Q: The target is the beta subunit of a C-deglycosylation enzyme from Micrococcales, possibly just one domain of it.

Target sequence: MLETALREDALTAVPGGFELRLGLPWIRSMPLSSIAGLSVAVDGVGVEPGELSVMLGRRRVQPAALQAEPGWWFVQDRLVLEGQRKLSRGPHDVAVDLLLMVPYLQARPGSPLVLPFHLEARLGLDRVPVPSVSRDVA

The starting minibinder, 82 residues long: MSIKEIVEKFYKKSLNPKEKVSGKEKEKIFEYFKKEKFEKMTEEQKEILLYLEFAADLLNGNSPVLRKSARLVFKTLLKILE

Backbone model:
């Protein structure tokens, strides 16, 4: 849902950059292939496309490759993104732009509805994990 | 007010960047979630109602992007309800 797309524990440091946990901002679980666009900005500076990855188990895929993925983004789960940018301690302004293709809602036959989302949060780096019914999916 | 009439009204609001869905207007959606009405709805009608409620929340967002997504949902719902 919109309120839980960027939760307070979403942003963590990793070697070489950060991880960002993104909840599905839609009311229904979607195929990963429904992600038609995905970009991240931190403190007003975009993460370059080649520096942003989606973590799928042990694999790293570029956002553009998601359209070929067979897996699902469940409403209880968060998608794990990795950005190649080291972040200072403390709060950061995180913005995510997402294009979500909803194939069962068509504007016209053969033309699935594509919905843009812009999600913003001020997130602390490495906040203490908060118990959740959601699971991180990598 | 019928579901179609609510969608028509919210779609018109989505065309004006200053208009939002009030709490009283959302109450019209909530009347359909009452057990006696909701149980009489088809599965398709229930789905439309859920999308309508979600899109109303998108419309009230502080982002032109979220308002655009709400408008697209309302427009699609109107076509389904034709």

Where do they meet?

A: Mainly along the binder's fourth and fifth helices. On the fourth, Tyr51, Phe54 and Leu58 cover a largely hydrophobic target surface including Leu2, Trp26, Ile27, Tyr104 and Leu105, while Glu47 pairs with the target's Arg28. The fifth lies along the target strand from Leu115 to His118. All structures and outcomes here are model predictions, untested by experiment.

Q: Each trial alters the template, meaning the best design so far. What happens with L58Y and V73Q?

A: Predicted affinity falls sharply. In the template, Leu58 rests on the target's Leu2 and Val73 on its Leu115. The variant cannot be placed reliably, so its contacts are unknown. Either tyrosine's bulk or glutamine's polarity could upset these hydrophobic spots.

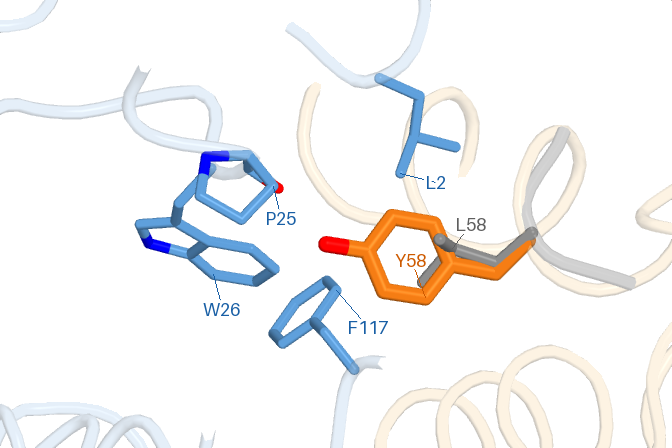
L58Y overlaid on the template's pose near Leu2, Trp26 and Phe117, with the old side chain gray, the new one orange and target residues blue. Only one of the repeated predictions is pictured each time, with dashes for its possible hydrogen bonds; the text counts only contacts that most of the models share.

Q: What about S69A alone?

A: It scores far below the template, with no dependable pose. The binder's Ser69 sits against the target's Leu115 and hydrogen-bonds to the backbone of Pro116. Alanine lacks only the hydroxyl, which suggests that this bond anchors the helix to the strand.

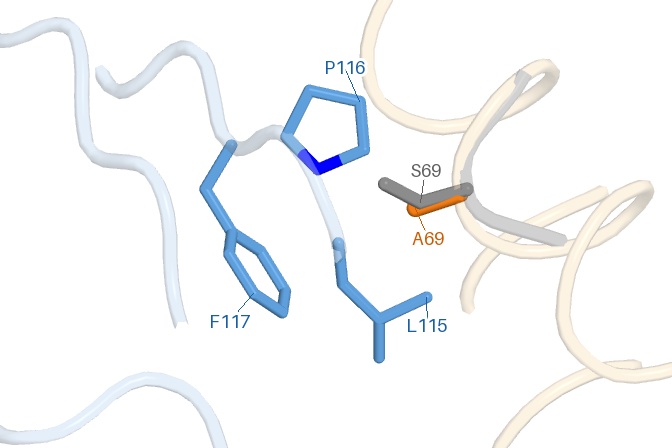
S69A beside the target's Leu115, Pro116 and Phe117.

Q: And Y51F with S63R?

A: Predicted binding is greatly reduced. Phe51 keeps tyrosine's contacts with the target's Trp26, Ile27, Tyr104 and Leu105. Ser63, in a binder loop, only grazes the target's His118, whereas Arg63 forms a salt bridge with its Glu120. These contacts do not explain the drop.

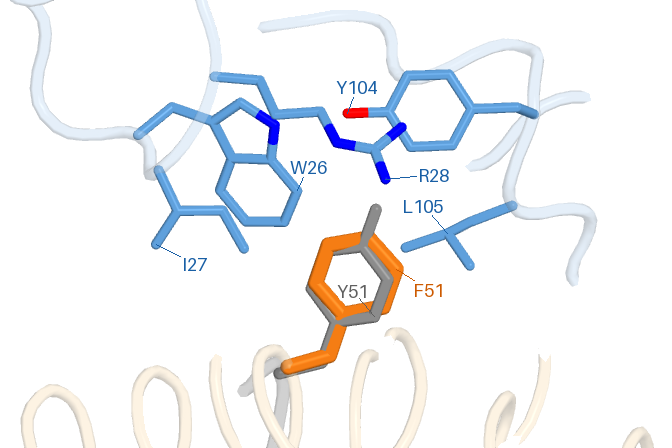
Y51F among the target's Trp26, Ile27, Tyr104 and Leu105.

Q: How does V73E fare?

A: By the model, it is much less likely to bind, and no clear pose emerges. Valine offers the target's Leu115 a nonpolar partner. Glutamate would put a charge there, and stripping water from a carboxylate without pairing it is probably too costly.

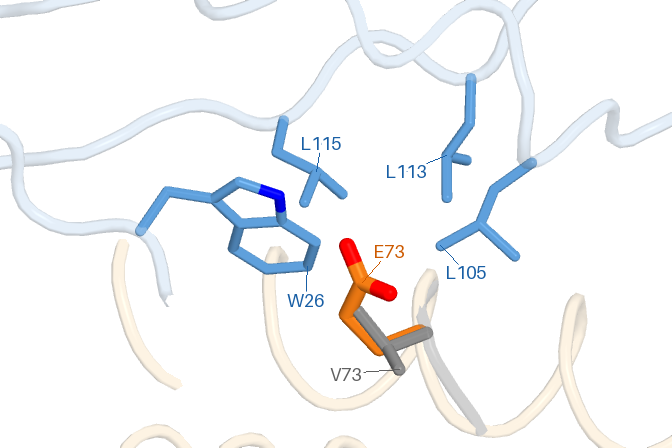
V73E overlaid on the template's pose near the target's Trp26, Leu105 and Leu115.

Q: What do F54L and S69I do together?

A: Predicted affinity is far lower, and the binder's placement is uncertain. Leucine gives up the ring that Phe54 lays against the target's Met1, Trp26 and Ile27. Isoleucine cannot make Ser69's hydrogen bond; given the alanine result, that might suffice, leaving F54L's own effect unknown.

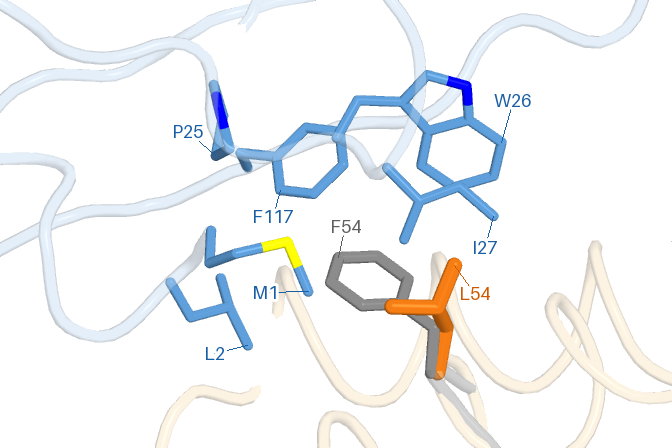
F54L overlaid on the template's pose near the target's Met1, Trp26 and Ile27.

Q: What does T76A do?

A: Predicted affinity rises, and this becomes the template. Thr76 only skims the target's Leu105, Gln106, Ala107 and Leu113. Ala76 settles against Leu105, and the binder's Leu72 gains a contact with Leu113. A smaller, nonpolar side chain may let the helix sit closer.

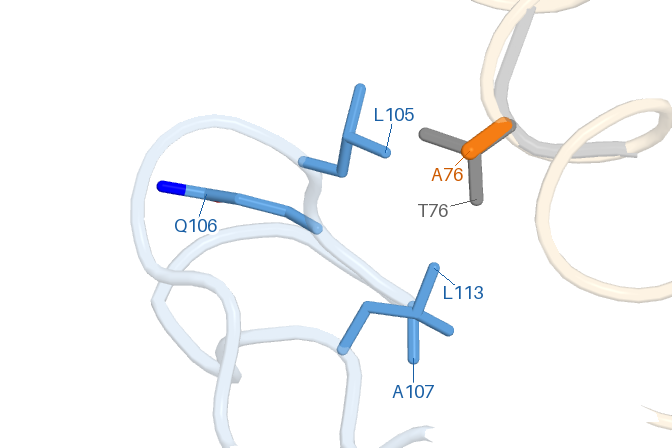
T76A near the target's Leu105, Gln106, Ala107 and Leu113.

Q: And L66N with V73I?

A: The pair scores above the template, and both are carried forward. Leu66 leans on the target's Phe117, while Asn66 hydrogen-bonds to the backbone of His118, adding another polar link to the strand. Ile73, one carbon larger than valine, keeps the target's Leu105 and Leu115 and also reaches Trp26. Either replacement, or both, could supply the gain.

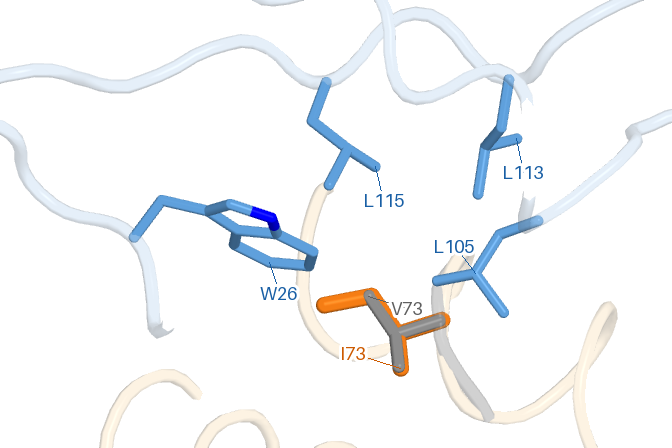
V73I facing the target's Trp26, Leu105 and Leu115.

Q: What comes of L50E?

A: Predicted binding is essentially unchanged, so Leu50 stays. Leucine hardly meets the target's Ile27, while glutamate forms a salt bridge with Arg28. That arginine already has the binder's Glu47 as a partner, so a second acid may add little.

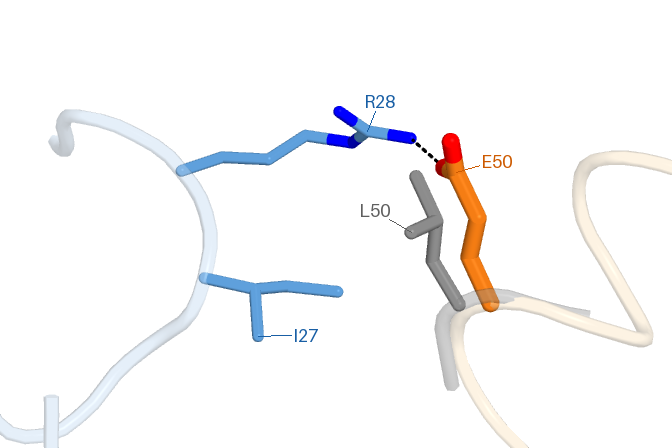
L50E near the target's Ile27 and Arg28.

Q: How about Y51S and K68Y?

A: Predicted affinity falls. Ser51 merely brushes the target's Trp26, Ile27 and Leu105, where tyrosine fits snugly, and loses Tyr104. The binder's Ile73 also loses Leu105. Tyr68 rests on the target's Pro116, which lysine only grazes, but plausibly cannot make up for the missing ring at 51.

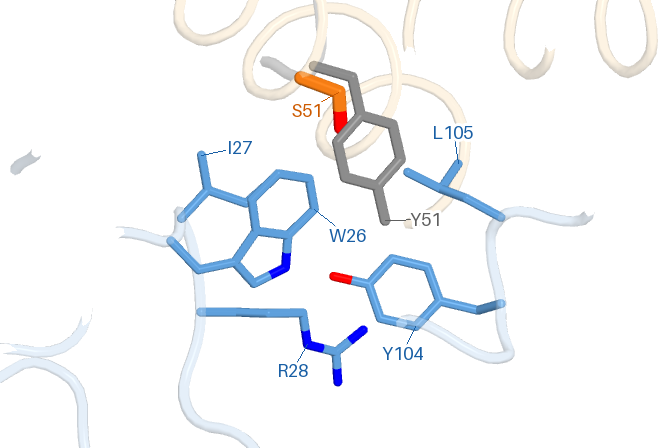
Y51S beside the target's Trp26, Ile27, Tyr104 and Leu105.

Q: What is the result of E47I with S69F?

A: The variant scores far below the template and has no trustworthy pose. Isoleucine cannot form Glu47's salt bridge to the target's Arg28. Phenylalanine cannot form Ser69's bond to Pro116, and may crowd the strand. Their separate costs are unknown.

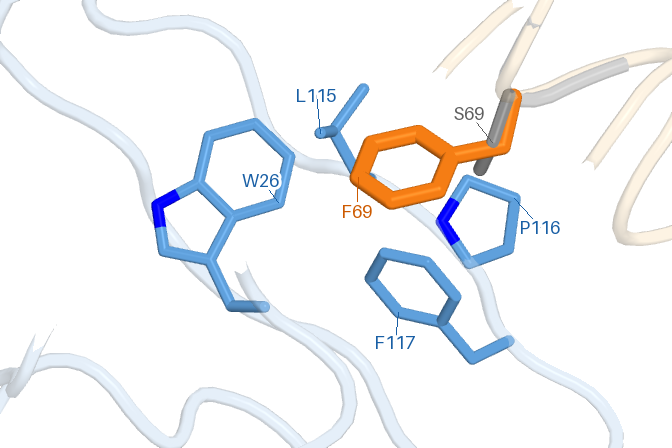
S69F overlaid on the template's pose near the target's Leu115, Pro116 and Phe117.

Q: And L50F with L58R?

A: Predicted binding is sharply reduced. Phe50, like leucine, scarcely reaches the target's Ile27. Leu58 nestles against the target's Leu2 and Phe117, but Arg58 only skims them and Pro25, and the binder's Ser69 slips off Leu115. A charge in this hydrophobic spot is the likelier cause, though it is not isolated.

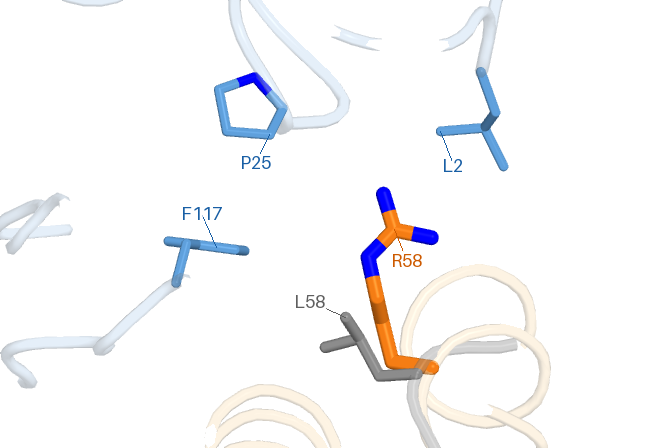
L58R near the target's Leu2, Pro25 and Phe117.

Q: What happens with L50A and N66S?

A: The model makes this variant less likely to bind. Position 50 stays marginal to the target's Ile27. Ser66 has no lasting target contact, probably being too short for asparagine's bond to the His118 backbone. That loss could explain the result, although L50A may contribute.

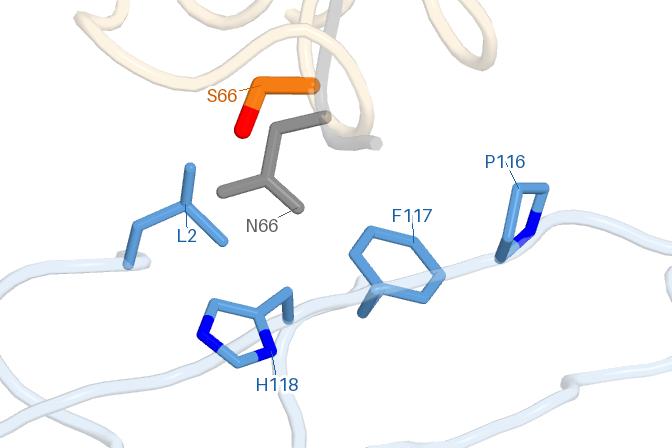
N66S near the target's Pro116, Phe117 and His118.

Q: What about Y51F paired with F54W?

A: Predicted affinity is lower. Phe51 again keeps tyrosine's partners. Trp54 retains the target's Pro25, Trp26 and Ile27 but trades Phe117 for Met1, and the binder's Ile73 loses Leu105. The larger ring may shift the fit, but both variants carrying Y51F score below their templates, so the missing hydroxyl could matter too.

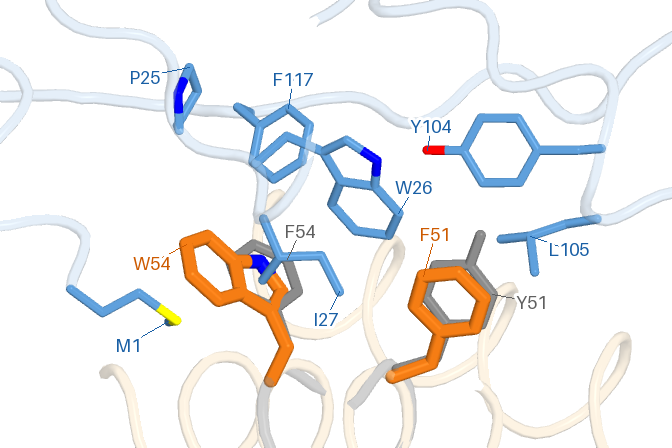
F54W and Y51F among the target's Pro25, Trp26, Ile27, Tyr104 and Phe117.

Q: How does I73F fare on its own?

A: Predicted affinity falls steeply. Phe73 touches the same target residues as isoleucine: Trp26, Leu105 and Leu115. Around it, the binder's Leu72 loses both Leu113 and Leu115, while Tyr51, Ser69 and Ala76 gain contacts with Arg28, Pro116 and Leu113 respectively. The ring seems too bulky, disturbing how the helix sits.

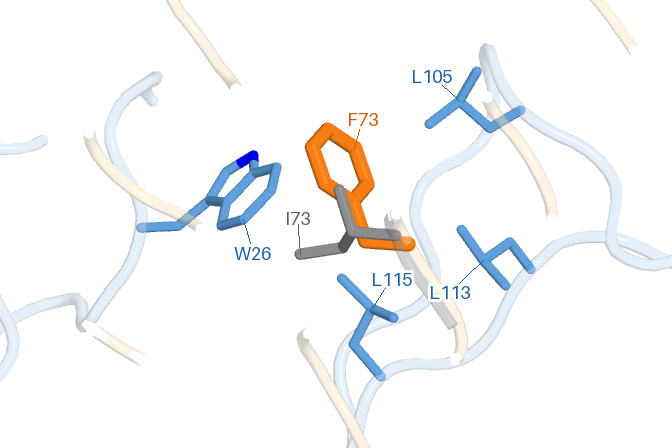
I73F among the target's Trp26, Leu105, Leu113 and Leu115.

Q: And Y51H with L77M?

A: It scores about level with the template, and neither replacement is kept. His51 stays against the target's Trp26, Ile27 and Tyr104 and adds a hydrogen bond to Tyr104, perhaps offsetting the Leu105 contact that both it and the binder's Ile73 lose. Leu77 only brushes Leu105, and Met77 has no steady partner.

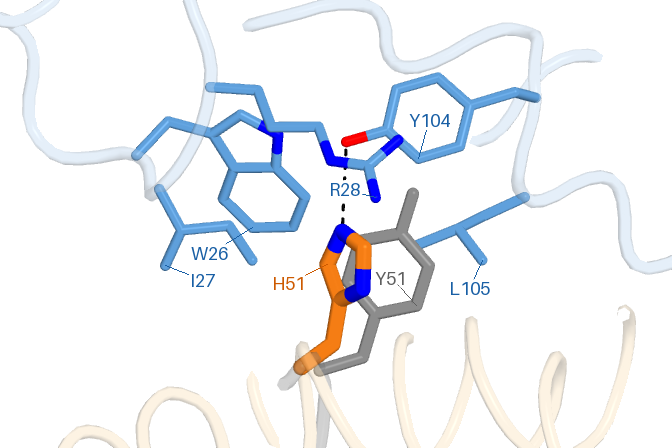
Y51H beside the target's Trp26, Ile27, Tyr104 and Leu105.

Q: What do E47D and S63N do?

A: Predicted binding is improved, and both enter the template. The shorter Asp47 keeps the salt bridge to the target's Arg28, and Asn63 lies against His118, which serine hardly reaches. The binder's Tyr51 gains a hydrogen bond to Arg28, though Ile73 loses Leu105. A closer fit at either site might be responsible.

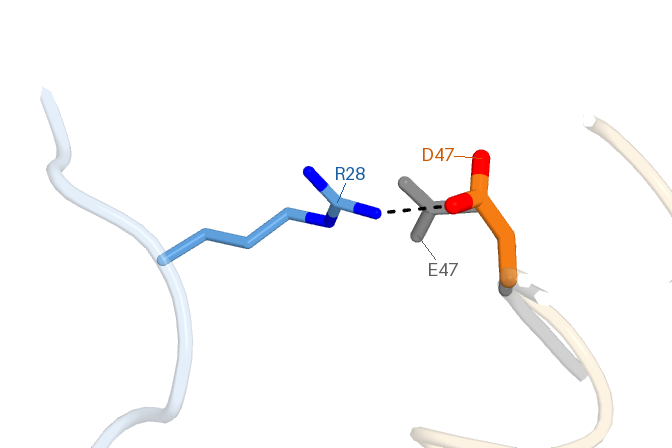
E47D beside the target's Arg28.

Q: Which design is best overall?

A: That one, carrying E47D, S63N, L66N, V73I and T76A. It scores far above the start, with a confidently predicted interface.

Final sequence: MSIKEIVEKFYKKSLNPKEKVSGKEKEKIFEYFKKEKFEKMTEEQKDILLYLEFAADLLNGNNPVNRKSARLIFKALLKILE

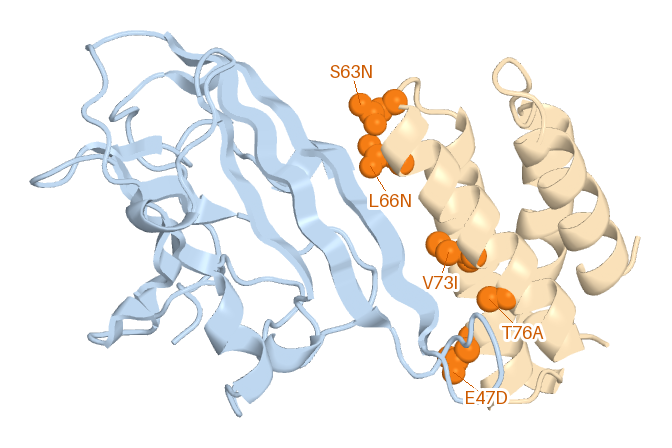
The final complex, with the target pale blue, the binder pale orange and side chains that differ from the start as orange spheres.

Q: What does this target want from a binder?

A: The predictions favor a hydrophobic core with polar anchors. On the binder's fourth helix, that means tyrosine or perhaps histidine at 51 and phenylalanine at 54 over the target's Trp26 and Ile27, leucine at 58 against Leu2 and Phe117, and an acid at 47 for Arg28.

Along the target's strand, they favor serine at 69 and asparagine at 66, bonding to the backbones of Pro116 and His118, with asparagine at 63 and nonpolar packing from Val65 and Leu72. Position 73 suits a medium branched side chain such as isoleucine, and 76 suits little alanine.

The clearest things to avoid are losing the hydroxyl at 69 and putting an acid or a large ring at 73. Arginine or tyrosine at 58 and serine at 51 or 66 also look unfavorable, though each appears only alongside another replacement. An extra salt bridge, at 50 or 63, comes with no predicted gain.